Interviewer: A phenylalanine at the end of a helix marks this site, which also includes a short strand. The target is the N-terminal Ras-GEF domain of Xenopus tropicalis Ras-GEF domain-containing family member 1A: QDGSLVSGSLEVLIERLVPTLDYYPDKTYIFTFLLSARIFIHPYEILAKVGQMCIKQKQQLESGSEADKAKLKSFAAKIIQLLREWTETFPFDFQDERARKEMKEIAQRITQCDEENGTIKKSISQMTQNVL

The starting design is an 86-residue minibinder: SEKKVEDFMKEAEDILEKAANTKDKNEIRNLAKEIKSKAKKLEKELDDVKIKLLLIEDEDNGLVIIALAVKHPGGIHMFIMKQKVN

Modelled complex:
């Protein structure tokens, strides 16, 4: 018996999608939630809520010490990884200009804390140019 | 009307738990149909409730997913059942 049932408010399920310092959603959840949710809520709406949650987490990290700066880089990498997995698994979600705009905004805000990380910066630039 | 939505969600959860505990695709399909029937009845009774159900069958990976969303004045509540069948 390896079936699973997950339930909750839309906001709680989106929270489970968003990485934190100590958490990254498993690949099965990312796939299942994003595949299912598009029937009920537009991808751009999910991206908007993800962006709001990312900014809240970023603000909490920016108020801290040197260790918090290293954690900010780690958090940014997790957010970029989520966006890459989304664009690779469900590229059709980004045919919608609104979704591309939301993704671009998230990526831009996260890079403010990682401007010296060339790999993340190149990934963000590539994602935004490829979907425009 | 709030109690009717709560009763439906409890019934749907029980049915989805049954679906998560069987590997019989036909049983899972029938359980999804049962939820859909109950959802249609509730939507006819309550103008401010919308319910959507999606059944996804991925034959290549032997995966069956039931996604259910209930939009009501209290917000949107979702259920996602995933079962691997052979």
């Amino acid at each position: 018996q390896d079936g699973s049932l997950v339930s909750g408010s839309l906001e709680v399920l989106i929270e489970r999608l968003v990485p934190t310092l100590d958490y990254y959603p498993d690949k099965t959840y990312i796939f299942t939630f994003l595949l299912s949710a598009r029937i009920f809520i537009h991808p751009y709406e999910i991206l908007a809520k993800v962006g709001q949650m990312c900014i809240k987490q970023k603000q909490q990290l920016e108020s801290g010490s040197e260790a918090d700066k290293a954690k900010l880089k780690s958090f940014a990498a997790k957010i970029i990884q989520l966006l890459r997995e989304w664009t690779e698994t469900f590229p059709f979600d980004f045919q919608d200009e609104r979704a591309r705009k939301e993704m671009k905004e998230i990526a831009q805000r996260i890079t403010q804390c990682d401007e010296e990380n060339g790999t993340i910066k190149k990934s963000i630039s590539q994602m935004t140019q490829n979907v425009l | 009307s709030e109690k009717k939505v709560e009763d439906f969600m409890k019934e749907a959860e029980d049915i989805l738990e049954k679906a998560a505990n069987t590997k019989d695709k036909n049983e899972i399909r029938n359980l999804a149909k049962e939820i859909k029937s109950k959802a249609k009845k509730l939507e006819k009774e309550l103008d401010d409730v919308k319910i959507k159900l999606l059944l996804i069958e991925d034959e290549d990976n032997g995966l069956v997913i039931i996604a259910l969303a209930v939009k009501h004045p209290g917000g949107i509540h979702m259920f996602i059942m995933k079962q691997k069948v052979n």

What kind of evidence do we have?

Designer: Structures and binding outcomes alike are computer predictions, not measurements.

Interviewer: Do the binder mutations L16V, K82N and Q83H improve binding, or are they a liability?

Designer: Neither; they're predicted to be neutral, so the start remains the incumbent. In the binder's first helix, valine reaches target L5 as leucine does. On its third strand, N82 keeps the backbone pairing with target S4, adds a hydrogen bond to it, and shifts its packing from target T28 to T32. H83 retains the hydrogen bond to target G3 and also rests against G3 and D2.

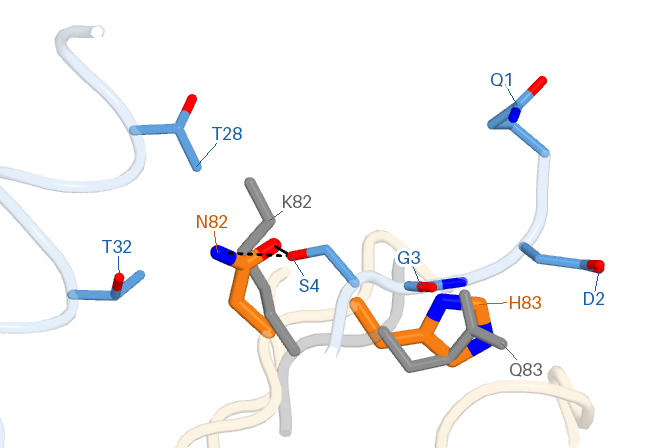
K82N and Q83H near target D2, G3, S4, T28 and T32, with old side chains gray, new ones orange and target residues blue. The close-ups each come from a single predicted structure, whose polar contacts are dashed; the text goes by what most predictions agree on, which may be fewer bonds.

Interviewer: Is the variant with K50E and L63I an improvement or a regression?

Designer: A slight predicted improvement, and both mutations carry forward. Position 50, on the binder's first strand, reverses charge but has no stable contact either way. On the second strand, L63 grazes target F31, while isoleucine makes no lasting contact. The contacts don't explain the gain.

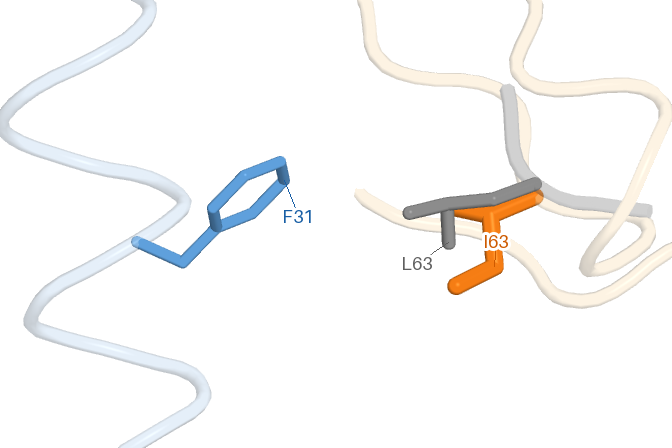
L63I beside target F31.

Interviewer: Are I76Q, F79I and I80T together an upgrade or a downgrade?

Designer: A large predicted downgrade, so the incumbent stays. All lie on the binder's third strand, whose backbone bonds survive. Q76 still leans on target L10, and I79 touches target L5 and S7, but T80 loses the isoleucine's packing against target F33. Binder L16 also leaves target L5. Polar side chains probably suit this greasy surface poorly, though losing the aromatic ring at 79 may matter too.

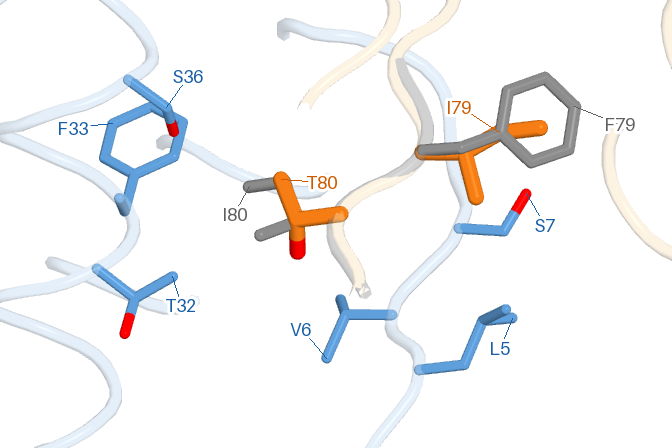
I80T and F79I with target L5, V6, S7 and F33.

Interviewer: Explain what A69P does to binding.

Designer: It enhances predicted binding and joins the incumbent. On the binder's second strand, alanine and proline both meet target F40, but the first strand's contacts shift. Binder E50 gains target F40, K52 moves from F40 to I39, and L54 moves from I39 to L35, which binder I56 releases. Proline restricts the backbone and often disrupts strands; here it may settle the sheet differently against the target helix.

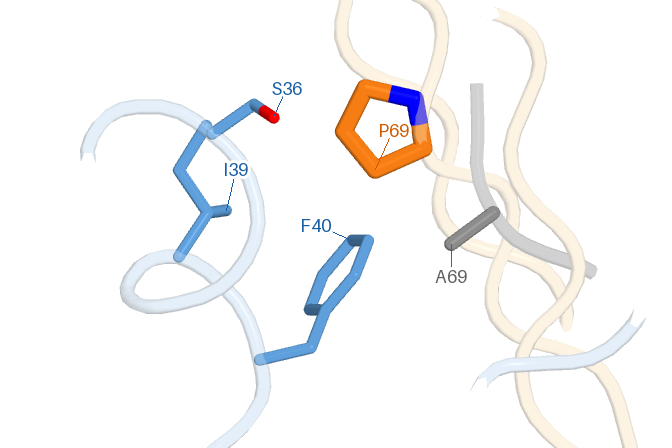
A69P with target S36, I39 and F40.

Interviewer: What do M9L, K38L and E50K do to affinity?

Designer: They leave predicted affinity about the same and aren't kept. Positions 9 and 38, in the binder's helices, have no persistent target contact before or after. Position 50 touches target F40 with either charge, perhaps through the hydrocarbon stem that glutamate and lysine share.

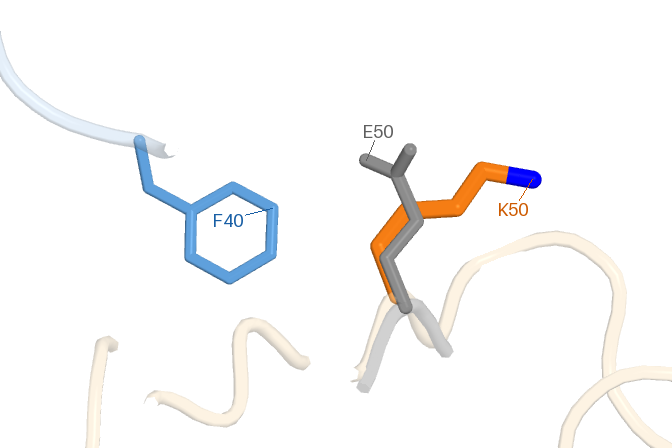
E50K beside target F40.

Interviewer: What's E17M likely to do to binding?

Designer: Likely nothing, so the incumbent keeps E17. Methionine turns a glancing contact between the binder's first helix and target L5 into proper packing, while binder Q83 loses its hydrogen bond to target G3. The changes may offset each other, or may simply matter little.

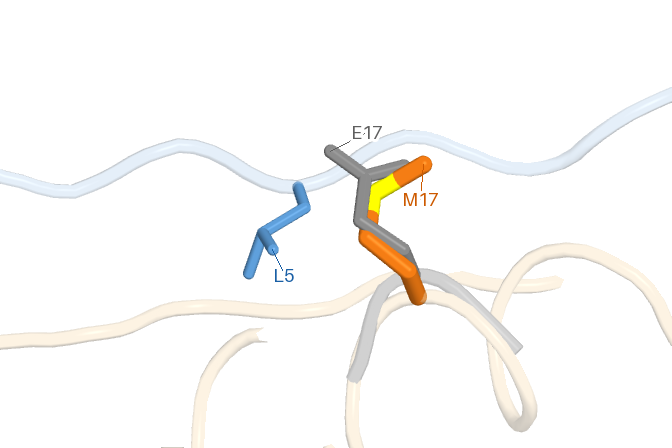
E17M beside target L5.

Interviewer: Do L54V and M81L improve binding, or are they a liability?

Designer: Neither; the pair is neutral in the predictions and is left behind. On the binder's first strand, L54 lies against target L35 and S36, which the shorter valine only skims. On the third strand, L81 packs against target L5, which methionine hardly reaches. A loss and a gain could be cancelling.

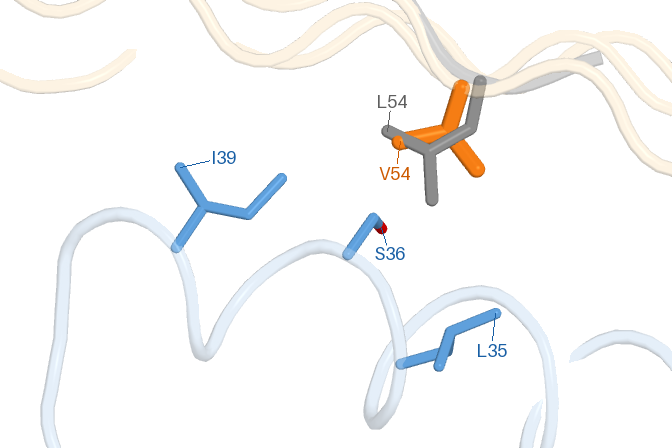
L54V with target L35, S36 and I39.

Interviewer: Is N21Y with P69I an improvement or a regression over the incumbent?

Designer: A predicted regression, so N21 and P69 stay. Tyrosine in the binder's first helix reaches target Q1, where asparagine has no firm hold. I69 touches target S36 as well as F40, but binder I76 loses target F40 and binder M78 loses target S36. The bulkier isoleucine may displace those neighbours or undo proline's backbone shape, although the tyrosine could share the blame.

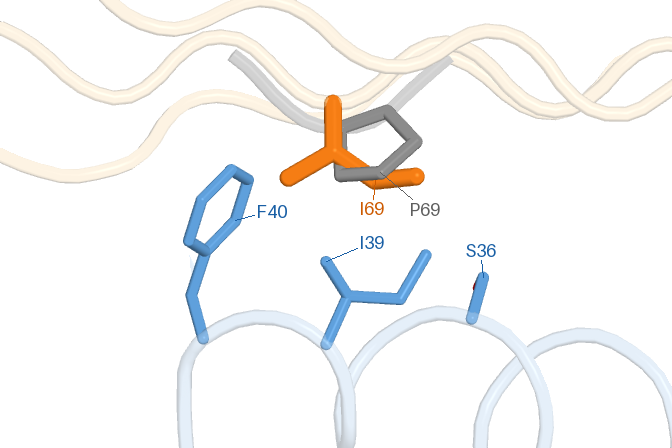
P69I with target S36, I39 and F40.

Interviewer: Is D60E an upgrade or a downgrade?

Designer: A sideways move in predicted binding, and D60 stays. This binder loop position keeps its negative charge, and neither side chain engages the target.

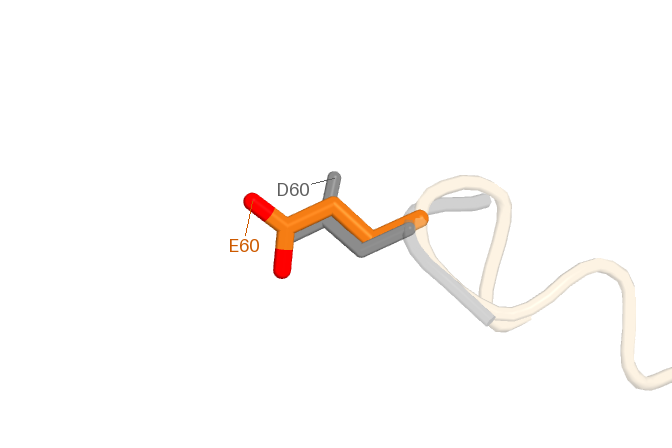
D60E, with no target residue near enough to draw.

Interviewer: Explain what L16Y, I76N and F79M do to binding.

Designer: They severely impair modelled binding and are dropped. Binder Y16 still touches target L5. N76 keeps its backbone bond to target L10 but no longer packs against it, and M79 holds target L5 while losing S7. Binder I80 also loses target F33. As with I76Q, F79I and I80T, position 76 turns polar and 79 loses its ring. That suggests strand pairing needs hydrophobic packing around it, though neither variant isolates a culprit.

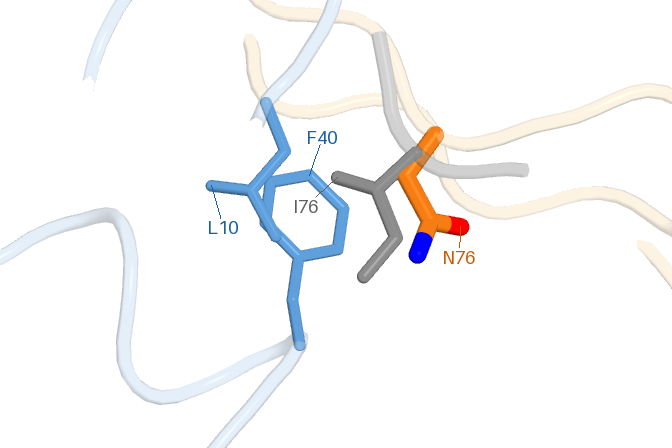
I76N with target L10 and F40.

Interviewer: What do E13D, K52A and I65T do to affinity?

Designer: They raise predicted affinity slightly, and all enter the incumbent. D13, in the binder's first helix, brushes target L5 as glutamate does, and now S7 too. A52 sheds a long, charged side chain yet still meets target I39. On the second strand, T65 keeps target T32 and gives up T28. Smaller side chains may fit more easily, but the contacts show no clear cause.

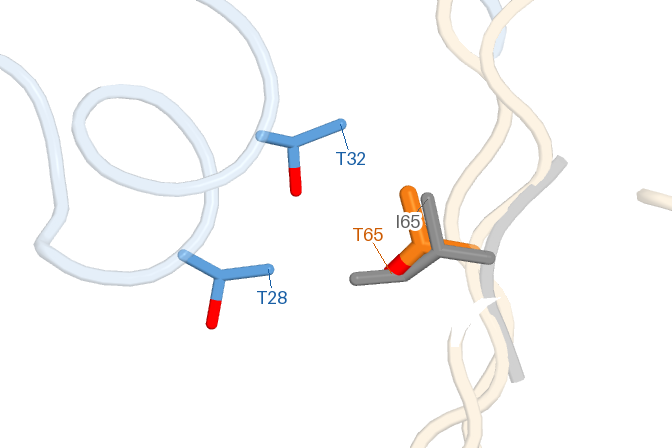
I65T with target T28 and T32.

Interviewer: What are E50K and T65I likely to do to binding?

Designer: Likely nothing, and the incumbent stands. Binder position 50 stays on target F40, and 65 stays on target T32. Threonine and isoleucine both branch near the backbone, and either seems adequate there.

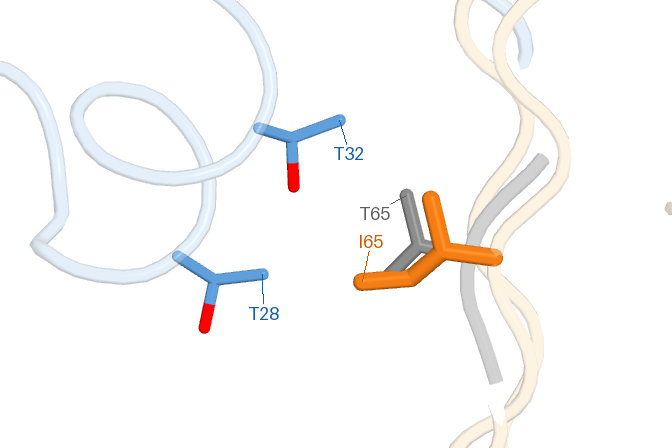
T65I with target T28 and T32.

Interviewer: Do E50K and A52K improve binding, or are they a liability?

Designer: Neither; the computed effect is neutral, and they aren't adopted. The lysines preserve the contacts with target F40 and I39, respectively. Elsewhere, binder K23 loses its salt bridge to target D2 and binder I76 its packing on target L10, while new hydrogen bonds form. So losing that L10 contact need not be costly in itself.

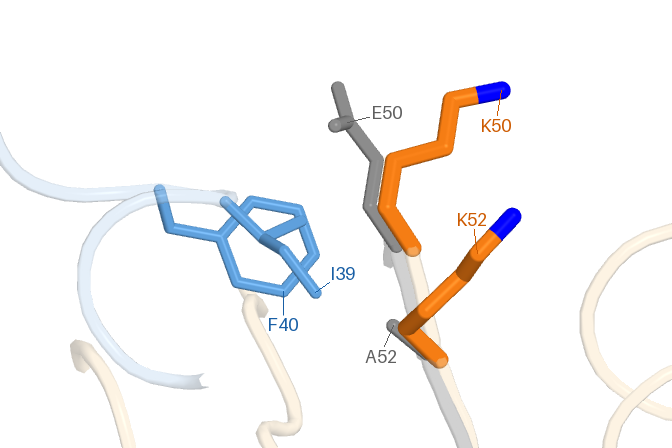
A52K and E50K with target I39 and F40.

Interviewer: Is the variant with D13E, E50K and A52K an upgrade or a downgrade?

Designer: Neither; it's predicted to perform on par, leaving the incumbent in place. Binder E13 only grazes target L5, much like aspartate, and the lysines again keep target F40 and I39. These positions appear tolerant.

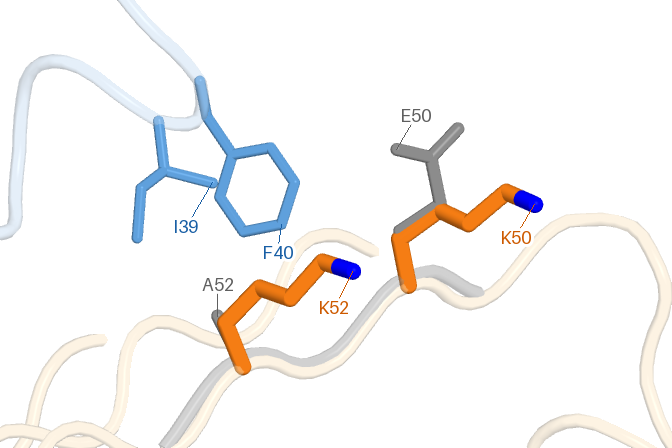
A52K and E50K beside target I39 and F40.

Interviewer: Which design comes out best overall?

Designer: The one carrying E13D, K50E, K52A, L63I, I65T and A69P. It is predicted to bind far better than the start, with a confidently modelled interface. Its sequence is: SEKKVEDFMKEADDILEKAANTKDKNEIRNLAKEIKSKAKKLEKELDDVEIALLLIEDEDNGIVTIALPVKHPGGIHMFIMKQKVN

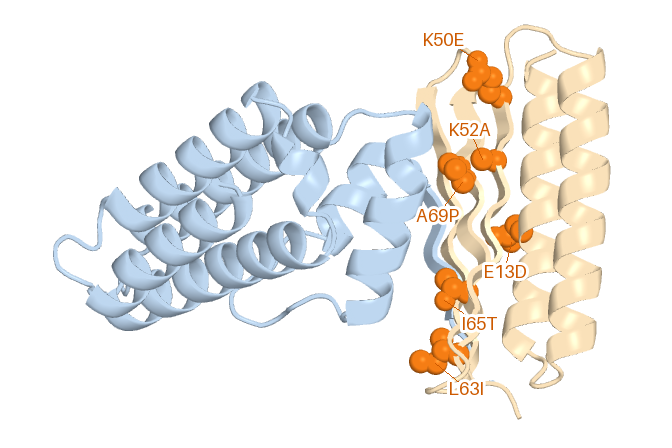
The final complex, with the target pale blue, the binder pale orange and side chains that differ from the start as orange spheres.

Interviewer: What does this target want from a binder?

Designer: The predictions favor a strand whose backbone pairs with the target's: binder I76, M78, I80 and K82 bond to target L10, G8, V6 and S4, respectively. Much of that strand should be hydrophobic, with I76 against target L10 and I41, M78 against target L13, F33 and A37, F79 over target L5 and S7, and I80 against target Y29 and F33.

Beside target F40, they favor proline at binder position 69, the only mutation that shows a gain alone. Binder L54 and I56 add nonpolar cover along the target helix, and L16 covers target L5. Binder positions 13, 50, 52 and 65 accept either residue tried.

The combinations to avoid are isoleucine at 69 with tyrosine at 21 and, above all, polar replacements for the third strand's isoleucines together with loss of the ring at 79.